Target, a eukaryotic heme-binding protein: MVDCATLAPDLALAKARTCVGFHMSSRTFKDSYVNGEGGGPKMPQALAMVTIGAAAGQAVASFPGGVLCRDGDMNVVGAIGVSGARSDEDEHCAILGAQAVGLVTEPAQSSL

Starting design, an 88-residue minibinder: QSLEEYLDDLGFKVRIRPSPRGFVIYIDPKIKDKDGLRELTAVVFLLPPEDDDDRGASPAARLSDRLRRLLPRVLRLARAVAAAYRRR

A model of the two together, with the target as the first chain:
Amino acid sequence: MVDCATLAPDLALAKARTCVGFHMSSRTFKDSYVNGEGGGPKMPQALAMVTIGAAAGQAVASFPGGVLCRDGDMNVVGAIGVSGARSDEDEHCAILGAQAVGLVTEPAQSSL
Amino acid sequence: QSLEEYLDDLGFKVRIRPSPRGFVIYIDPKIKDKDGLRELTAVVFLLPPEDDDDRGASPAARLSDRLRRLLPRVLRLARAVAAAYRRR
């Protein structure tokens, strides 16, 4: 019944696409483009990036839950996006899931 | 046998869609979890390998073969994500 559950497949995909498109976690994307390393504006930049992504057919998510995955040689092999809970919980699940199968993740450690 | 049929035989409900940059795999553990009402969605974006050994196969065949080789890891990933989600 919760509206977040209705959007979860779209959000999970957007998180994963952000990772493979920018070669960084969606948390790092948020920190780099939404927050700015100097503390720039958050919500207008996030909305602009999501809007530009949607217009270009490239889903973009600017919050945690997308995890970049590398193999043991540090080659990017893909990403995992998780949605359905809090963004730090989603990221936690993605990191633990990927690490359980021997993938190297970015972020390297869950914040929980 | 098709990849989706193989995954269904192992008790996961998955959807696999090709993408210009690989495969998008939606994983729904509802079939394995009798609670079945999970709102969690996990999406694995799998990039094609940088492997020249498959130079005789079509792009779709190379991607399908990569999924087949990685399938045990994908299944363990699905179970690990579900377990982490239940314990959050």

The site is a target strand, V77 to S83, flanked by helices carrying A8 to V20 and E89 to V101. Binder residues T41, V43, F45 and L47 pair with this strand through backbone hydrogen bonds. Side chains from the binder's sheet meet the first target helix, while its own helix lays L77, V81, A84 and Y85 against the second.

All structures and binding outcomes here are in silico predictions, not measurements. Below, residues belong to the binder unless marked as the target's.

## Design 1: V44M/L77E

V44 rests against target I80, and L77 against target I80, G97 and V101. With V44M/L77E, predicted binding is weaker than for the start, and the binder cannot be placed reliably. Burying a carboxylate among nonpolar groups is a likely cause, although the methionine may contribute.

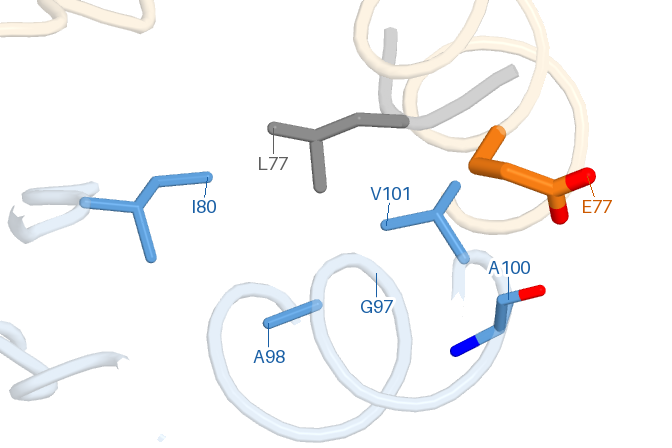
L77E overlaid on the earlier pose near target I80, G97 and V101, with the old side chain gray, the new one orange and target residues blue. Here and below, any dashes link polar atoms that lie close in one sampled model; a bond that most other predictions lack is treated as absent in the text.

## Design 2: R17E/V43T

Binder R17 has no lasting target contact, while V43, on the pairing strand, touches target A12 and L13. The predicted effect of R17E/V43T is neutral, and the start remains the running best. T43 keeps those contacts and the backbone bond to target G81, probably because threonine resembles valine in shape. E17 stays off the interface.

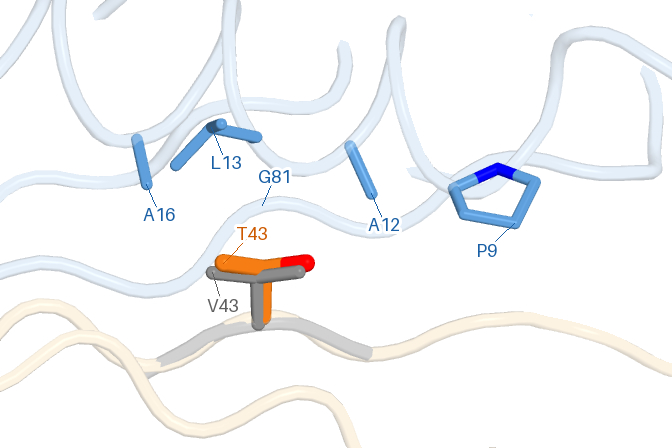
V43T beside target A12, L13 and G81.

## Design 3: R88Y

The C-terminal R88 lies against target E89 and forms a salt bridge with it. R88Y is predicted to destabilize the complex. No dependable pose emerges, so the cause is uncertain; a rigid aromatic ring may fit poorly where a flexible chain lay.

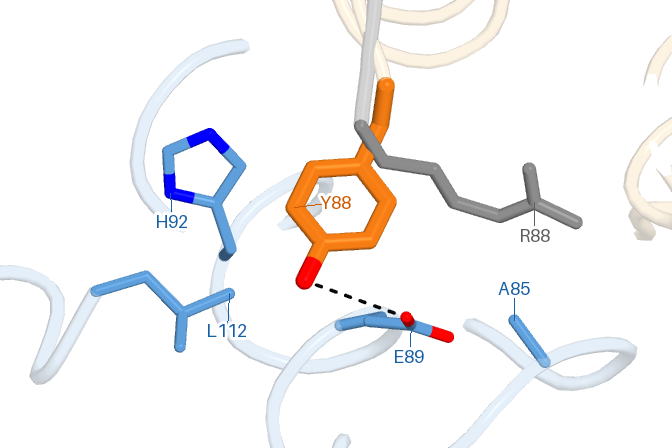
R88Y near target E89 and H92.

## Design 4: P48N

P48 sits in the loop after the pairing strand, without a persistent target contact. P48N scores above the start and becomes the running best. N48 does not engage the target either, but L47 now reaches target G78 and Y26 meets target P9. Removing proline's backbone constraint may let neighbouring residues settle closer.

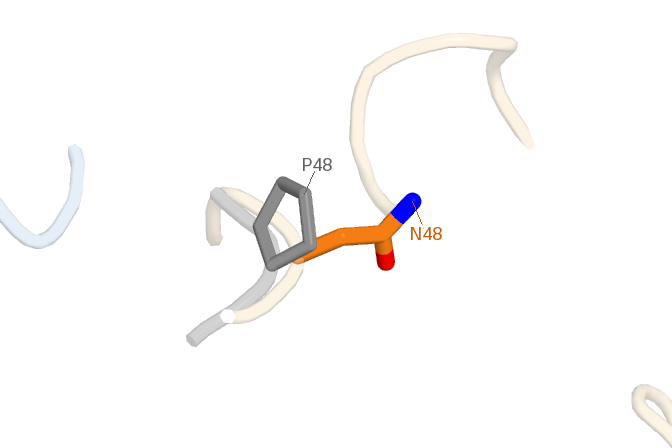
P48N, with no target residue near enough to be drawn.

## Design 5: R76Q/R88N

R76, on the helix, grazes target A100 and V101, and R88 pairs with target E89. R76Q/R88N is expected to hurt binding. Q76 hydrogen-bonds to the backbone of target A100 and contacts target V101, but N88 hardly reaches the target, and R38 loses its hydrogen bond to the backbone of target G84. Reduced packing at position 88 may outweigh the gains at 76.

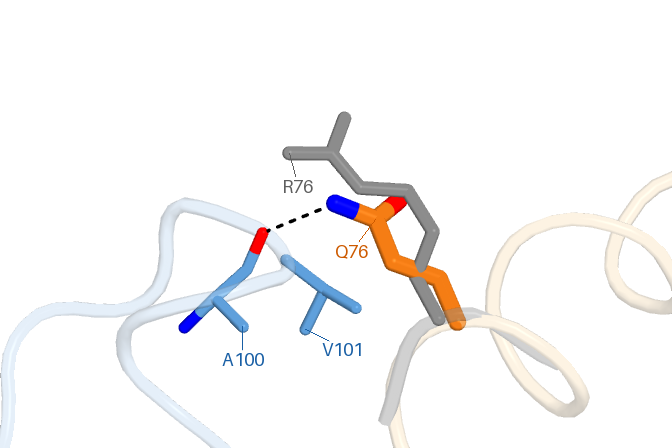
R76Q beside target A100 and V101.

## Design 6: R88L

R88L replaces the arginine that pairs with target E89 by an aliphatic side chain. Predicted binding is essentially unchanged, and the edit is not kept. L88 leans on target E89 and H92, suggesting that nonpolar packing can stand in for the salt bridge.

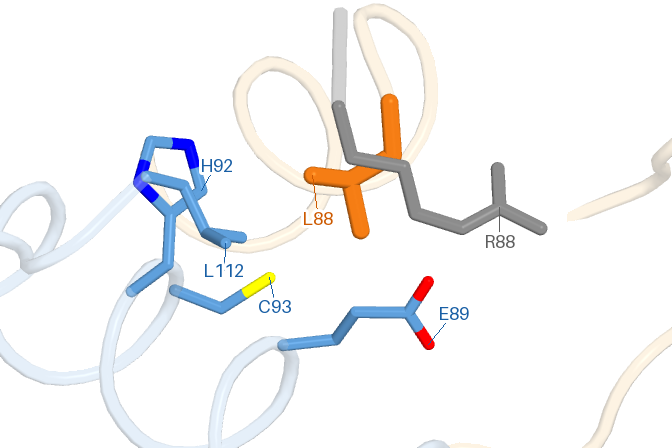
R88L alongside target E89 and H92.

## Design 7: L77A

L77A trims the helix residue that spans target I80, G97 and V101. The design scores below the running best. A77 reaches only target V101; V44 also parts from target I80, and R38 and L40 from target G84, though R73 gains a bond to the backbone of target V101. Leucine appears to fill a hydrophobic space that alanine leaves open.

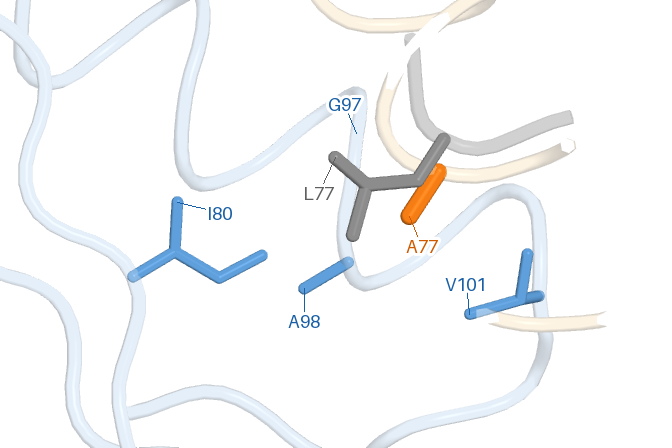
L77A facing target I80, G97 and V101.

## Design 8: L47A/L77A

L47A/L77A combines the same helix truncation with shortening of L47, which covers target V76, V77 and G78. Against the running best, the predicted effect is negative. A47 retains only its backbone bond to target V77, and A77 again touches only target V101. Since L77A is unfavorable alone, this says little about L47A.

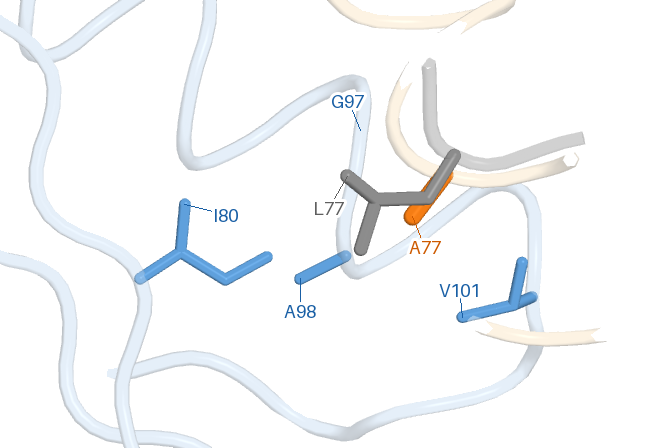
L77A with target I80, G97, A98 and V101.

## Design 9: L40P

L40 begins the pairing strand and, in the running best, contacts target G84. L40P weakens predicted binding. P40 merely brushes target S83, and Y26 leaves target P9. Proline has less reach than leucine and no backbone NH, so it may both reduce packing and distort the strand.

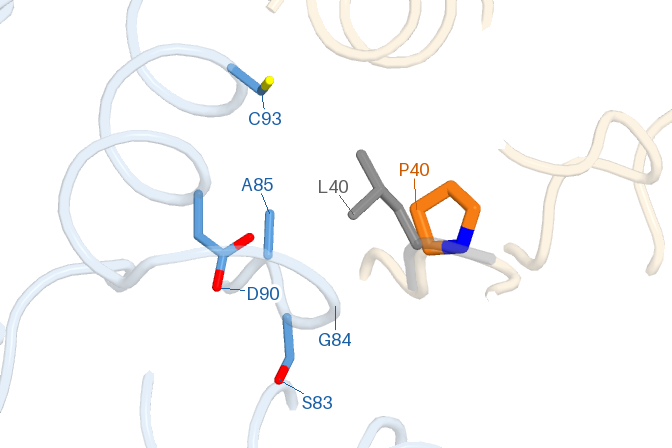
L40P near target S83, G84 and A85.

## Design 10: A42V/F45H

On the pairing strand, A42 only skims target G81 and V82, while F45 lies against target R17 and V20. A42V/F45H is predicted to stabilize the complex, and both edits join P48N in the running best.

V42 now sits against target V82, and H45 keeps target V20 and the backbone bond to target A79. S19 and R73 gain hydrogen bonds to target R17 and V101, respectively, while V24 slips from target L13. Valine suits a strand and adds nonpolar surface, and histidine may suit the partly polar patch, but their contributions cannot be separated.

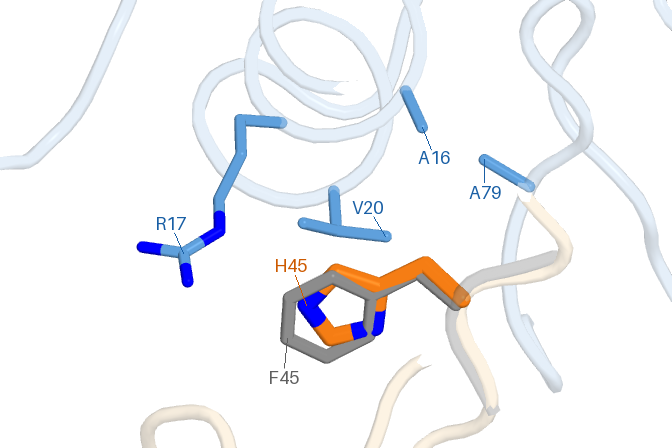
F45H beside target A16, R17, V20 and A79.

## Design 11: H45D/Y85N

H45 contacts target V20, and Y85, near the end of the helix, covers target C93. H45D/Y85N scores below the running best. D45 forms a salt bridge with target R17, but S19 loses its bond to that arginine and N85 scarcely meets target C93. The new charge pair apparently does not repay the loss of the rings.

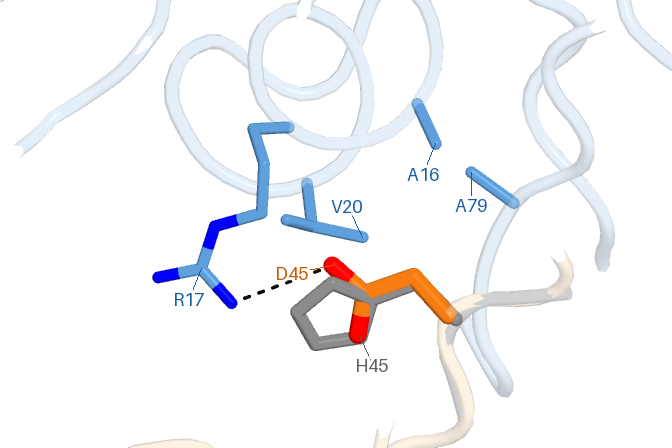
H45D near target R17 and V20.

## Design 12: V24E

V24, on a neighbouring strand, makes only glancing contact with target L13. The predicted effect of V24E is negative, even though E24 lies along target L13 and forms a salt bridge with target R17. That arginine loses its bond to S19 and now sits close to the binder's own R17. Repulsion and the cost of desolvating glutamate may exceed the gain.

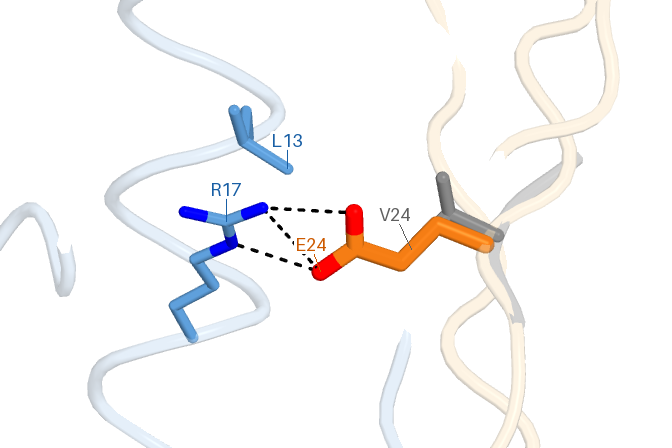
V24E with target L13 and R17.

## Design 13: R38E/E39W

In the loop before the pairing strand, R38 hydrogen-bonds to the backbone of target G84, which E39 lightly touches. R38E/E39W is expected to hurt binding. W39 reaches target A5, but E38 has no stable partner and L40 leaves target G84. A looser hold on this target loop is a plausible cause.

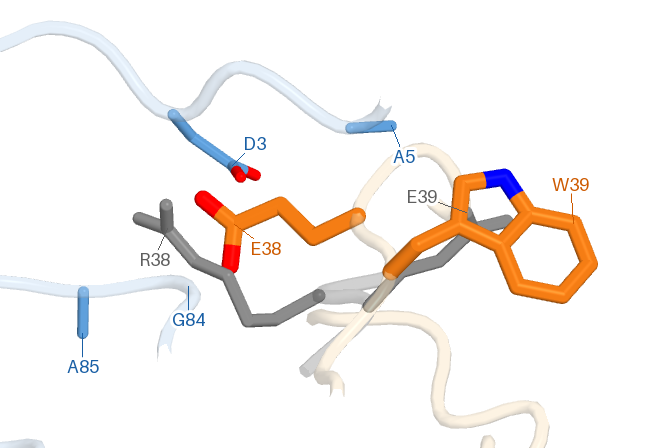
R38E and E39W near target D3, A5 and G84.

## Design 14: V44L/L77H

V44 now only brushes target A79 and I80, while L77 occupies the patch of target I80, G97 and V101. Predicted binding is far weaker with V44L/L77H. L44 contacts target I80, but H77 keeps just a marginal contact with target G97, and hydrogen bonds from S19, R73 and A84 disappear. A polar ring probably cannot replace leucine in this nonpolar space, though V44L is not tested alone.

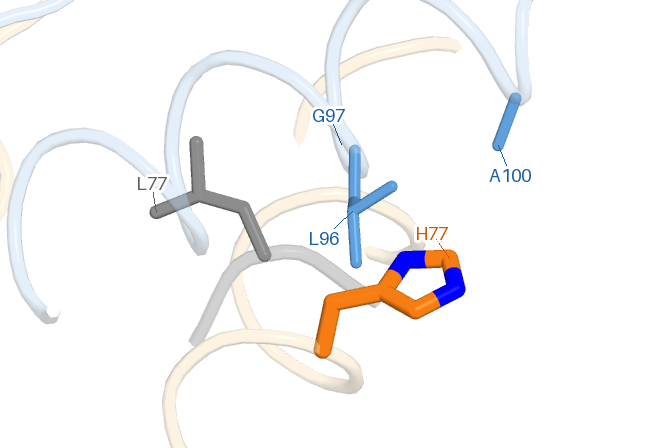
L77H near target L96, G97 and A100, with the earlier binder overlaid on the new pose.

## Design 15: P20W/L77T

Loop residue P20 grazes target R17 and Q58, and L77 bridges target I80, G97 and V101. P20W/L77T scores far below the running best. W20 spreads over target R17, V20 and G21, whereas T77 retains only target G97. As with L77A, an underfilled hydrophobic patch is the likely problem, and the tryptophan may carry its own cost.

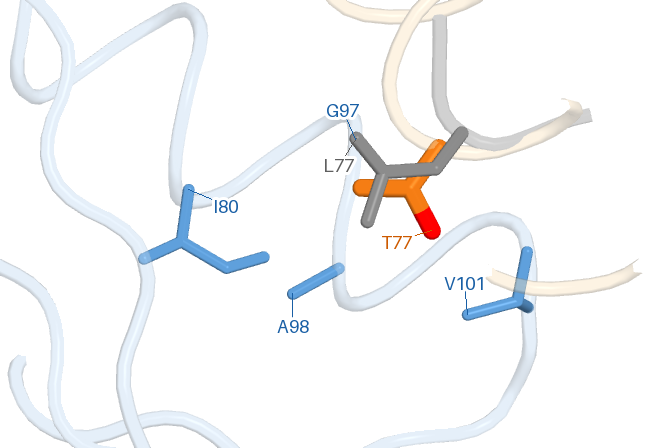
L77T opposite target I80, G97 and V101.

## Design 16: R38F/R76V

R38 bonds to the backbone of target G84, and R76 sits at the fringe of target A100 and V101. R38F/R76V is predicted to destabilize the complex. Both new side chains settle against those same residues, but F38 cannot donate the hydrogen bond, and A84 loses its backbone bond to target H92. Added nonpolar contact at these edges seems a poor exchange.

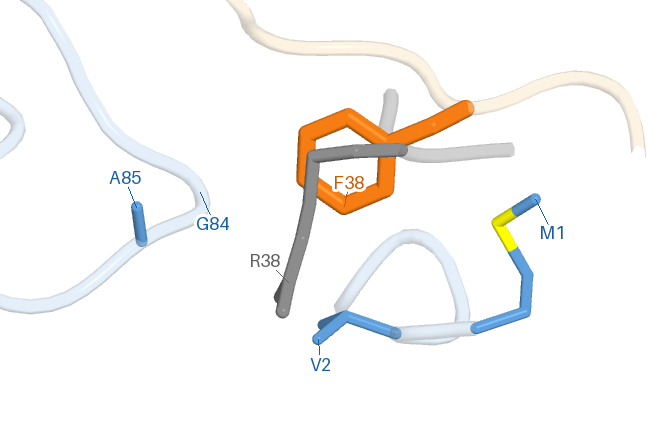
R38F beside target G84 and A85.

## Design 17: L47A/L70W

L47 touches target V20, V77 and G78, while L70, on the helix, has no regular target partner. With L47A/L70W, predicted binding is stronger, and both edits enter the running best.

A47 keeps only the backbone bond to target V77, and W70 now lies against that valine. Y85 gains target A85, although S19 and R38 lose their hydrogen bonds. The large indole may supply packing that alanine gives up, with alanine perhaps making room; neither edit is tested alone.

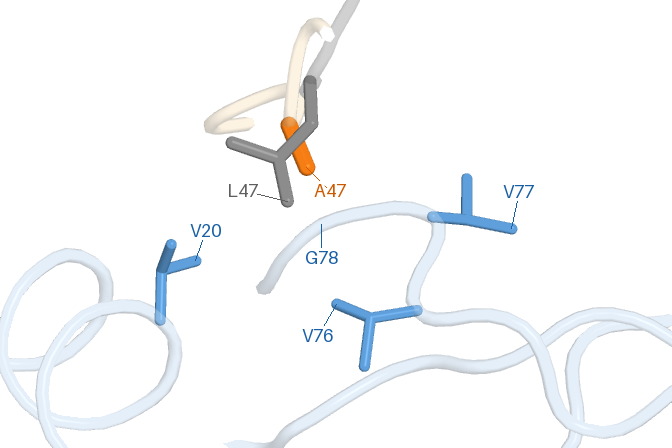
L47A near target V20, V76, V77 and G78.

## Design 18: L46E/A47N

L46 ends the pairing strand in light contact with target V77 and G78, and A47 holds the backbone bond to target V77. L46E/A47N has a negative predicted effect. Neither new residue stays on the target, and W70, V44 and Y85 lose target V77, I80 and A85, respectively. Polar side chains here may peel the strand's end from a nonpolar surface.

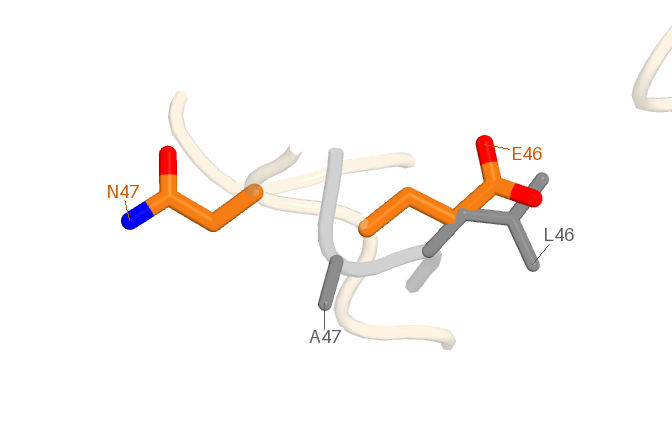
L46E and A47N, with the earlier binder overlaid on the new pose and no target residue near enough to be drawn.

## Design 19: R38Y/Y85F

R38 now only skims target G84, and Y85 contacts target A85 and C93. R38Y/Y85F is expected to hurt binding greatly. Y38 finds no lasting partner, while F85 preserves the tyrosine's contacts. These small changes do not explain so large a drop.

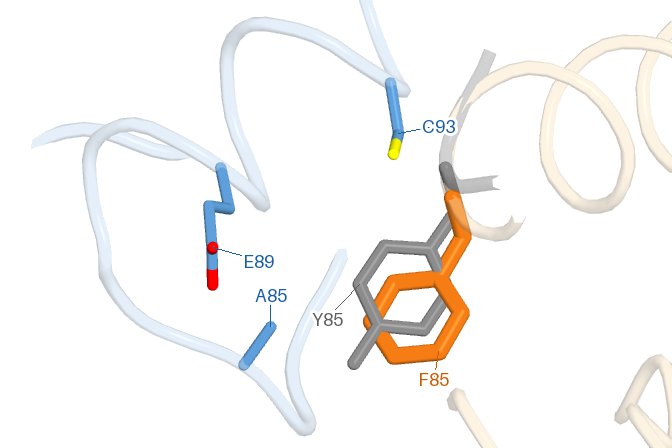
Y85F with target A85, E89 and C93.

## What the target favors

Design 17 is the overall best, carrying A42V/F45H/L47A/P48N/L70W, and its predicted binding is far stronger than that of the start.

Final sequence: QSLEEYLDDLGFKVRIRPSPRGFVIYIDPKIKDKDGLRELTVVVHLANPEDDDDRGASPAARLSDRLRRWLPRVLRLARAVAAAYRRR

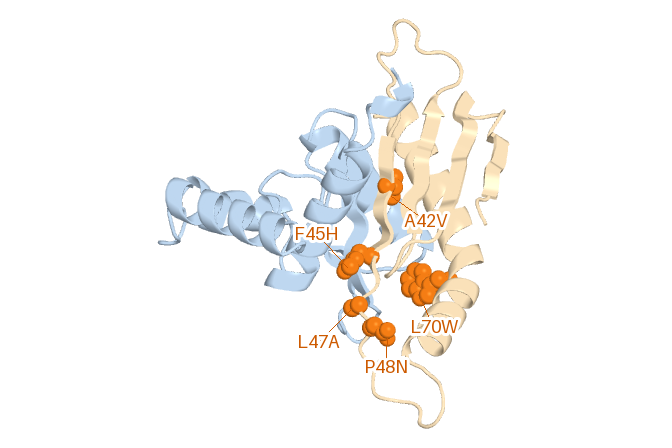
The final complex, with the target pale blue, the binder pale orange and side chains that differ from the start as orange spheres.

The predictions favor a binder strand whose positions 41, 43, 45 and 47 bond to the backbone of target S83, G81, A79 and V77. Along it, they favor compact branched side chains: valine at 42 against target V82, and valine or threonine at 43 against target A12 and L13. A ring at 45, histidine in the best design, covers target A16, R17 and V20. At the strand's end, asparagine is preferred to proline at 48, and a small residue at 47 works together with tryptophan at 70.

On the helix, the clearest preference is for leucine at 77, against target I80, G97 and V101; every design that makes it smaller, polar or charged scores lower. V81, A84 and Y85 extend the packing over target C93, and position 88 accepts arginine or leucine but fares worse with tyrosine.

The predictions disfavor proline at 40 and glutamate at 24. On the evidence of paired edits only, they also disfavor polar residues at 46 and 47 and replacement of R38 or Y85. Designs that add a salt bridge to target R17 score lower, so intact strand pairing and well-fitted hydrophobic packing appear to matter more than extra charge pairs.